Student: How does a small helical binder grip a surface where greasy side chains lie among charged ones? That is the problem posed by this site on KstR2, a bacterial HTH-type transcriptional repressor.

The target sequence is: MPTPPSPHHRPKAPDAVRQALLQSASDVISQRGLAGFTVQDVARGAGVSKGALFHHFASKQALLDAALQAVLGQFWDQVQALMQADPEPWGRFSRAYVRATFDNLLDPACDSPGFSLGTCFDSALMTPWRAWLRARLAEHPAETSMPRLLAARCVADGYWLQAYGTPLHGQQRDEAIALSREALRLCTPD

The starting 64-residue minibinder is: MKKKRYINALIYSYEKFEKDKDYYIEVIKNGGSSDIAKRVAKRLAKRSFRRYIRAYRRFIRYLR

Predicted complex (target, then binder):
């Protein structure tokens, strides 16, 4: 079982290249979709050679898996922060889930989800997401089967699955904001 | 109650879609699956996805 490294054992330079590769992979997926994703484009976007990329990731699939895990980790950090800031215990997890989902979709700096409708049938991307989500839901058993809370999360998931590659503008953005308010109402006490 | 019916329809279709995705993933993961089996599993998942999106859109219209 790994232990947290001490400050004396935290190498920086290899982590920087790895992080640049993961960020480039996310960017390429956002811009070109999964079908247009190539190792060559990722290496170019990270400013490294294909050889250097393969030093960090044994395969294109390993790179995709790591990029997904990074996206999932960032999403979960957002959920945890929202929960820690939320004083209302009833529906706390579901509200955080809904808010994090819509915050990402509405954030211009998060230009497009790399994992949208076009990728929902790709087993390489969906298998780790589903296993990861089930483990996280198991930490909140009071909320997992409660119909209002599940419906709120289903609204967030459904909107996310339909959003693809394009920042929300005008009427679409207004509709997303209104929908997020309705979903949040479902997971807030009356 | 009208609201309960919309919620139940959304949840049912969502869970059906999730189950059909699980089946498709299992078929793809087992490298010995025939091309026919892969195609059928994908078609089932796409069908349940369309039903879930339909239930989703009806629920959204009910909310607003």
């Amino acid at each position: 079982m790994p232990t947290p490294p001490s400050p004396h054992h935290r190498p920086k330079a290899p982590d920087a290249v790895r992080q640049a590769l993961l960020q480039s992979a996310s960017d390429v997926i956002s811009q070109r979709g999964l079908a247009g994703f190539t190792v060559q484009d990722v290496a170019r976007g990270a400013g490294v050679s294909k050889g250097a990329l393969f030093h960090h990731f044994a395969s294109k699939q390993a790179l995709l898996d790591a990029a997904l895990q990074a996206v999932l980790g960032q999403f979960w950090d957002q959920v945890q922060a929202l929960m820690q800031a939320d004083p209302e215990p009833w529906g706390r997890f579901s509200r955080a889930y809904v808010r994090a989902t819509f915050d990402n979709l509405l954030d211009p700096a998060c230009d497009s989800p790399g994992f949208s409708l076009g990728t929902c049938f790709d087993s390489a991307l969906m298998t780790p997401w589903r296993a990861w989500l089930r483990a996280r839901l198991a930490e909140h058993p009071a909320e997992t089967s409660m119909p209002r809370l599940l419906a709120a999360r289903c609204v967030a998931d459904g909107y996310w699955l339909q959003a693809y590659g394009t920042p929300l503008h005008g009427q679409q953005r207004d509709e997303a904001i209104a929908l997020s308010r309705e979903a949040l109402r479902l997971c807030t006490p009356d | 109650m009208k609201k309960k019916r919309y919620i139940n329809a959304l949840i049912y279709s969502y869970e059906k879609f999730e189950k059909d995705k699980d089946y498709y993933i299992e078929v793809i993961k087992n490298g010995g699956s025939s091309d026919i089996a892969k195609r059928v599993a994908k078609r089932l998942a796409k069908r349940s996805f369309r039903r879930y999106i339909r239930a989703y859109r009806r629920f959204i219209r009910y909310l607003r």

Tutor: It has to bury nonpolar surface without stranding polar groups away from water. Every structure and binding effect we discuss is computed, not measured.

Student: Binder E18 forms a salt bridge with target R130, while binder Y52 lies against target G158 and hydrogen-bonds to the backbone there and at C154. Would I regret ordering E18Q+Y52H?

Tutor: Probably; predicted binding gets far worse. No reliable pose emerges, so I can only suggest that the smaller, polar histidine covers the target helix poorly, or that the lost charge matters.

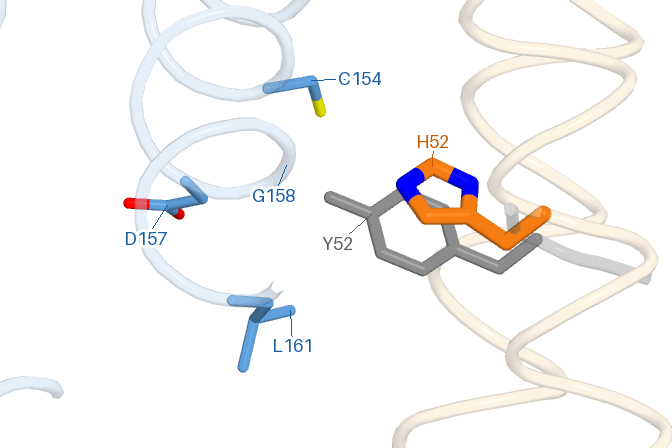
Y52H near target C154, D157, G158 and L161, with the old side chain gray, the new one orange and target residues blue. The close-ups each come from a single predicted structure, whose polar contacts are dashed; the text follows the consensus of the predictions, so the two can differ.

Student: Binder I7 touches target P147 and A151, binder Y56 covers target V155, G158, Y159 and Q162, and binder R64 has no steady partner. Would I7S+Y56K+R64H raise or lower binding relative to the start?

Tutor: Lower it sharply, the prediction says, again without a trustworthy pose. Putting polar side chains at two largely nonpolar contacts may be why.

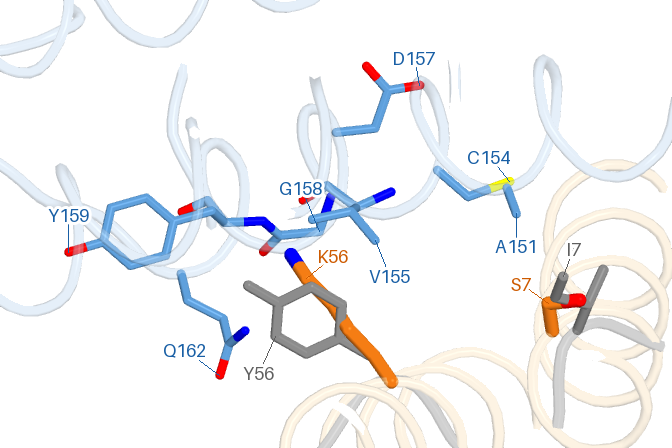
Y56K and I7S, laid onto the earlier design's pose, near target A151, C154, V155, G158, Y159 and Q162.

Student: Binder D22 pairs with target R130 and R134. Describe how D22S+Y52W binds, given that it also changes the ring over target G158.

Tutor: It is predicted to bind far more weakly than the start, and its placement is uncertain. Tryptophan may be too bulky there, but serine also gives up the salt bridges.

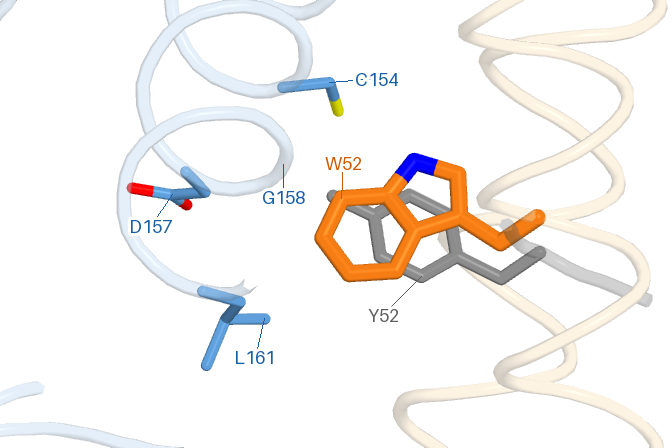
Y52W near target C154, D157, G158 and L161.

Student: I7K+E18Y+K46V replaces side chains that meet target P147 and A151, R130, and F121, respectively. Is that an order I'd regret?

Tutor: Probably; modelled binding gets worse. Each keeps its neighbours, but the salt bridge from position 18 goes, as does binder R57's hydrogen bond to target Q162. Those losses, or lysine's charge on a nonpolar patch, could explain it.

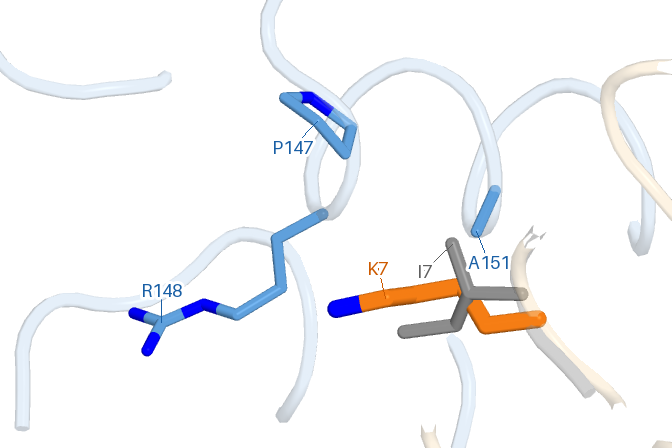
I7K near target P147, R148 and A151.

Student: Binder I28 rests on target S123, and binder I7 still spans target P147 and A151. Which way would I7V+I28V+R64E move binding?

Tutor: Down, by prediction. Binder V7 reaches only target P147, and neither V28 nor E64 holds a contact. The shorter valines probably bury less surface.

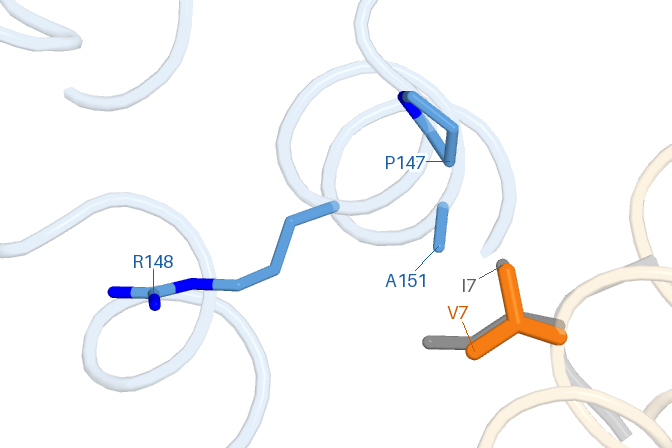
I7V near target P147, R148 and A151.

Student: Binder F49 contacts target F121 and L161, and binder Y52 has its backbone hydrogen bonds. How does F49L+Y52F compare with the start?

Tutor: It is predicted to bind far more tightly and becomes the best design so far. Binder L49 meets target L117 and F121, while binder F52 stays on target G158 without the hydrogen bonds. Glycine leaves room for a flat ring, and burying the hydroxyl may cost more than its bonds repay. The leucine could also be responsible.

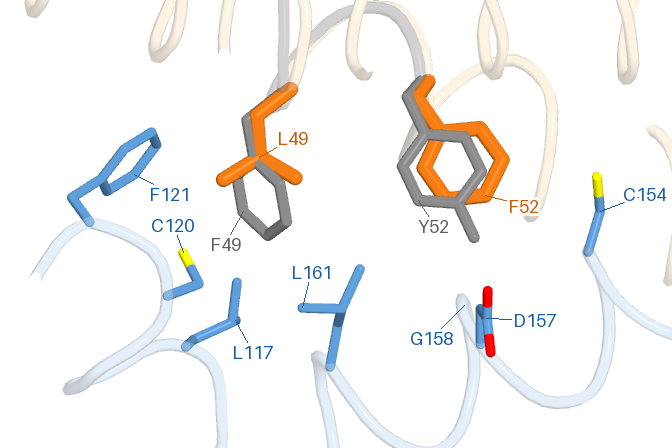
Y52F and F49L near target L117, F121, C154, G158 and L161.

Student: Now binder K21 sits against target R130, binder Y24 touches target F121, and binder Y56 covers its patch and hydrogen-bonds to target Y159's backbone. Would I regret adding K21L+Y24W+Y56L?

Tutor: No, predicted binding improves, and all three carry forward. Binder L21 nestles against target M126, W129 and R130; binder W24 spreads over target F121, D122, S123 and M126; binder L56 retains target V155, G158 and Y159. Relief of charge repulsion and a broader ring plausibly help, though the contributions aren't separated.

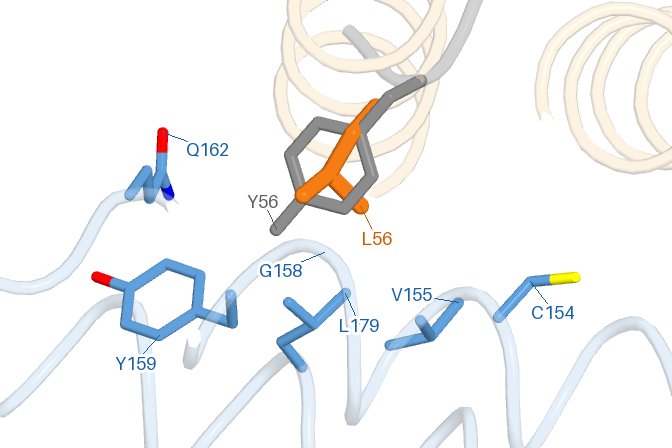
Y56L near target V155, G158, Y159, Q162 and L179.

Student: Binder L49 leans on target F121, and binder L63 on target E182. Should L49I+L63E raise or lower binding against the best design so far?

Tutor: Lower it greatly, as modelled. Binder I49 reaches target L117 and F121, but binder E63 puts a negative charge beside target E182. Repulsion seems the likelier cause.

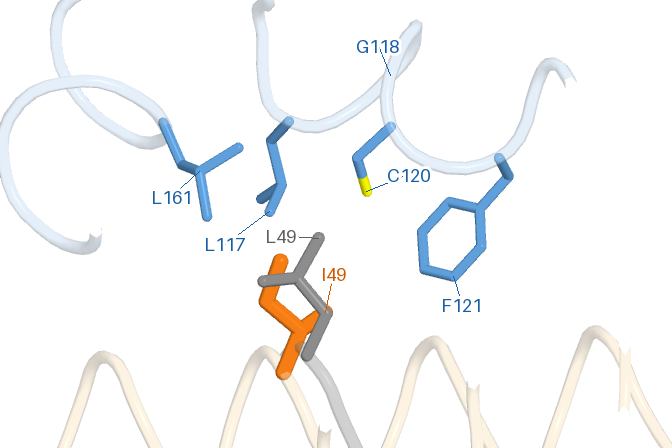
L49I near target L117, G118, C120, F121 and L161.

Student: Binder E15 grazes target L150, and binder R64 now pairs with target E175. Describe the binding of E15A+R64M.

Tutor: It is expected to bind about as the best design so far does, and isn't kept. Binder A15 has no lasting contact, and binder M64 lies against target D174. Neither original side chain appears essential.

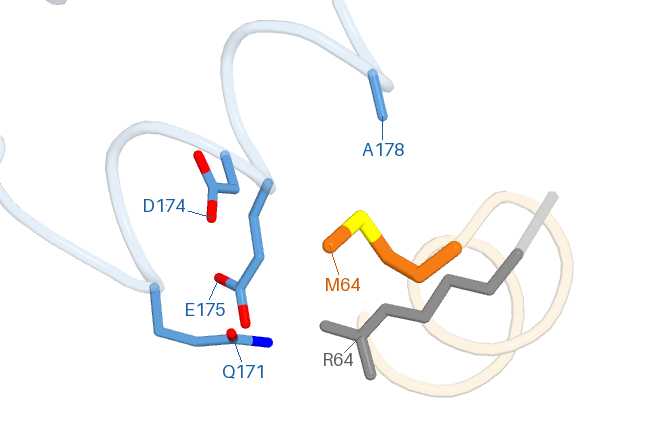
R64M near target Q171, D174, E175 and A178.

Student: Binder I11 sits among target P147, L150 and A151, while binder K42 touches target F121 and hydrogen-bonds to its backbone. Would I regret I11A+K42R?

Tutor: Probably; computed binding is much worse. Arginine preserves the lysine's contacts, whereas alanine only brushes target L150, A151 and C154. That points to an underfilled hydrophobic patch.

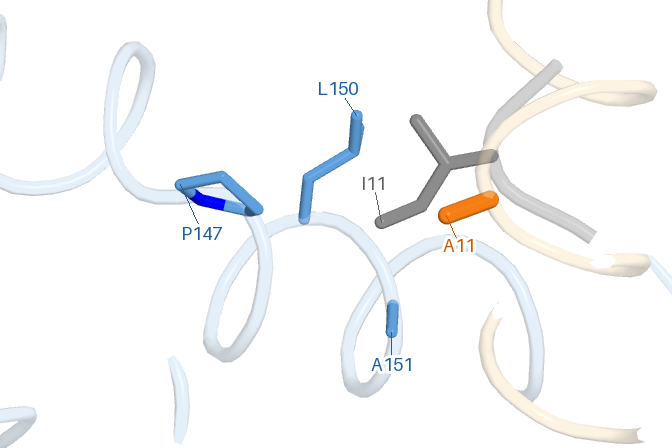
I11A near target P147, L150 and A151.

Student: Binder D22 bridges target R130 and R134, and binder R57 pairs with target E175. Does binding rise or fall with D22H+R57E?

Tutor: It is predicted to fall a long way. Binder H22 hydrogen-bonds to target R130, and binder E57 scarcely reaches target Q162. Both positions lose their salt bridges, which a hydrogen bond probably cannot replace.

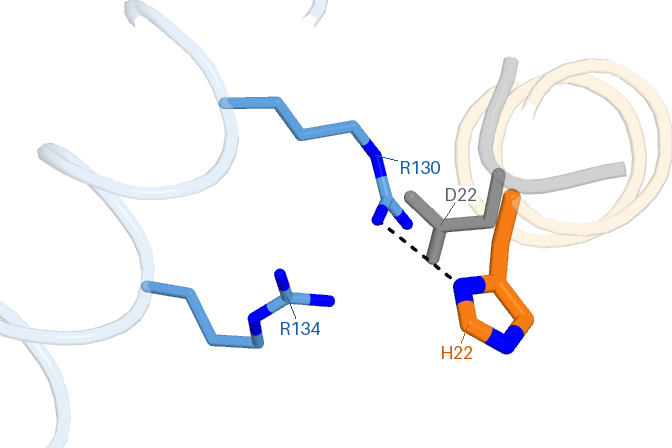
D22H near target R130 and R134.

Student: Binder E18 still pairs with target R130, and binder I60 contacts target Y159, E175 and L179. How does E18M+I60Y bind by comparison?

Tutor: More tightly, in the prediction, making it the best design so far. Binder M18 lies along target W129 and R130, and binder Y60 covers target E175, A178 and L179. Added nonpolar contact may outweigh the lost salt bridge, though neither mutation can be credited alone.

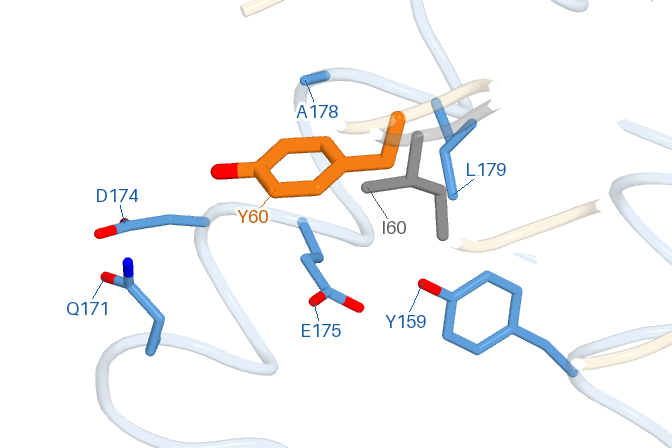
I60Y near target Y159, E175, A178 and L179.

Student: With binder M18 on target W129 and R130, and binder A45 on target F121, would I regret ordering M18D+A45Y?

Tutor: Probably; predicted binding worsens, even though binder D18 forms salt bridges with target R130 and R134 and binder Y45 hydrogen-bonds to target D122. Position 18 leaves target W129, and binder W24 loses target F121 and S123. The new polar contacts apparently don't repay that packing.

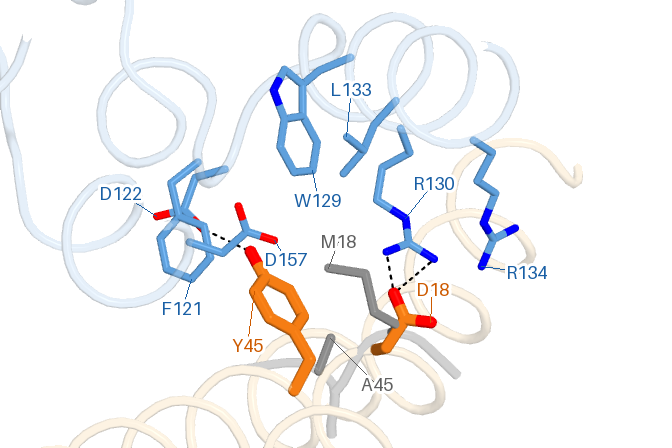
M18D and A45Y near target F121, D122, W129, R130 and R134.

Student: Binder I11 touches target P147, L150 and A151, and binder L21 touches target M126 and R130. Would I11V+L21K raise or lower binding?

Tutor: Lower it, according to the prediction. The valine misses target P147, and the lysine keeps only target M126. Less burial and the return of a positive charge near target R130 would both fit the earlier variants.

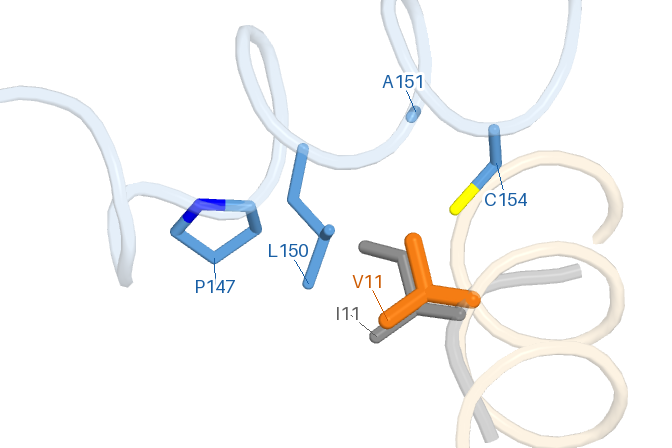
I11V near target P147, L150, A151 and C154.

Student: Binder L63 meets target E182, and binder R64 is again unpartnered. Describe how L63I+R64Q binds.

Tutor: Its modelled binding roughly matches the best design so far, which stays. Binder I63 touches target L179 and E182, and binder Q64 skims target A178. Either uncharged, branched side chain seems to serve at 63.

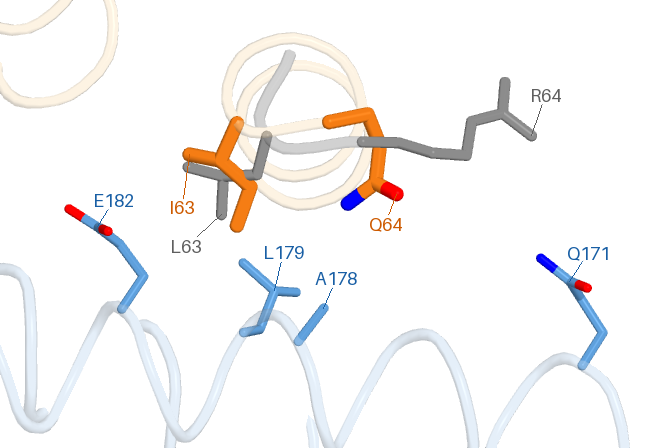
L63I and R64Q near target Q171, A178, L179 and E182.

Student: M18F+K46R changes the methionine on target W129 and R130 and a lysine on target F121. Any regret there?

Tutor: Not really; predicted binding is about unchanged, so neither is adopted. Both keep their partners, and the phenylalanine adds target L133. The contacts don't explain why that brings no gain.

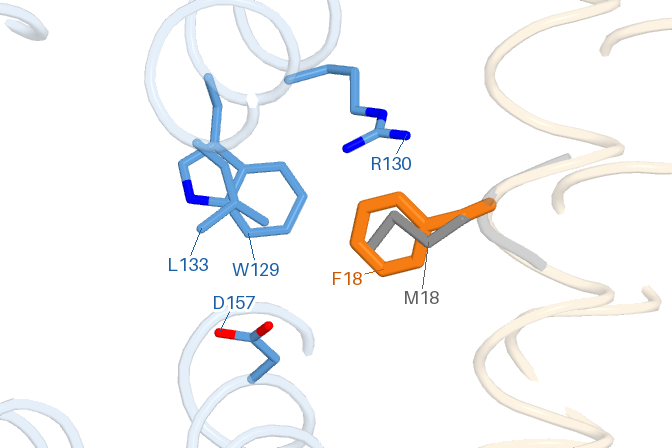
M18F near target W129, R130, L133 and D157.

Student: Binder I7 now only grazes target A151 and L186, while binder W24 covers target F121, D122, S123 and M126. Is I7G+W24L expected to raise or lower binding?

Tutor: The expectation is a large drop. The glycine makes no steady contact, and the leucine retains only target F121. Losing the broad ring probably hurts, and glycine may also loosen the binder's first helix.

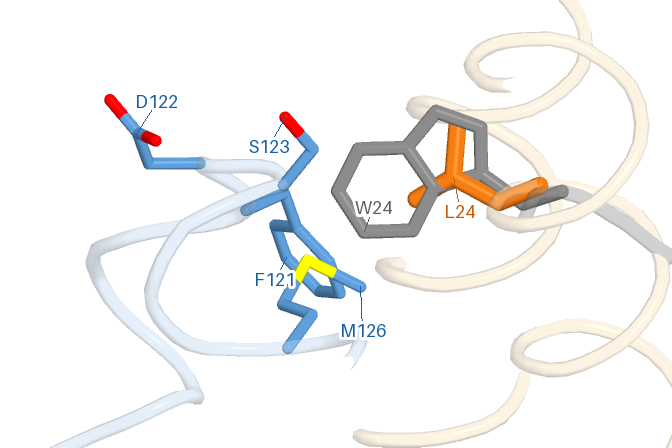
W24L near target F121, D122, S123 and M126.

Student: Binder K3 forms a salt bridge with target E182, and binder L10 rests on target C154. How does K3I+L10I compare?

Tutor: It is computed to bind much like the best design so far and isn't carried forward. Both isoleucines make only glancing contact with those partners, suggesting that the original interactions contribute little.

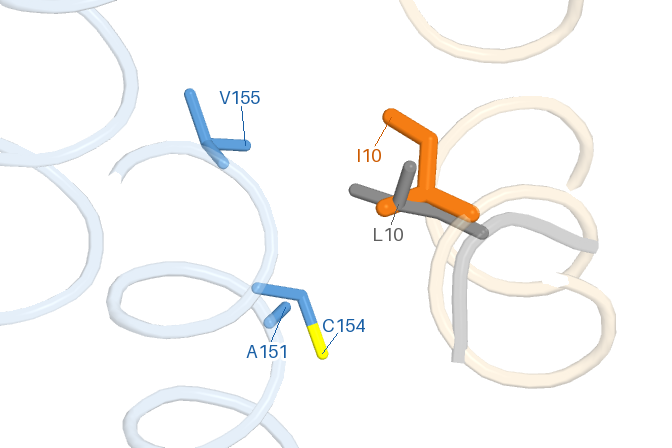
L10I near target A151, C154 and V155.

Student: Which design comes out best overall?

Tutor: The one carrying E18M+K21L+Y24W+F49L+Y52F+Y56L+I60Y. It has a confidently modelled interface and is predicted to bind far better than the start.

Its sequence is: MKKKRYINALIYSYEKFMKDLDYWIEVIKNGGSSDIAKRVAKRLAKRSLRRFIRALRRFYRYLR

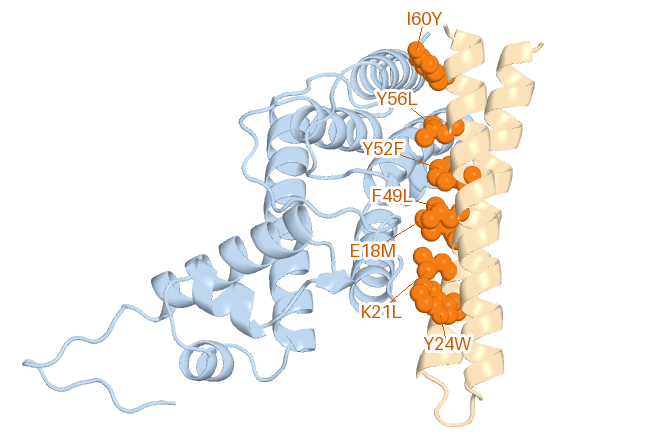
The final complex, with the target pale blue, the binder pale orange and side chains that differ from the start as orange spheres.

Student: So what does this target want from a binder?

Tutor: The predictions favor broad nonpolar contact plus selected charge pairs, although every variant combines mutations, so single-position preferences are inferences. On the binder's first helix, they favor isoleucine at 11 against target P147, L150 and A151, methionine or phenylalanine at 18 against target W129, leucine at 21 beside target M126 and R130, and tryptophan at 24 around target F121. On the second, they favor leucine at 49 by target F121, phenylalanine at 52 and leucine at 56 over target G158, tyrosine at 60 on target L179, and leucine or isoleucine at 63.

They also favor keeping binder D22 opposite target R130 and R134, and binder R57 opposite target E175. They argue against shrinking binder positions 11 or 24, using histidine or tryptophan at 52, placing like charges beside target R130 or E182, and trading good packing for extra polar bonds.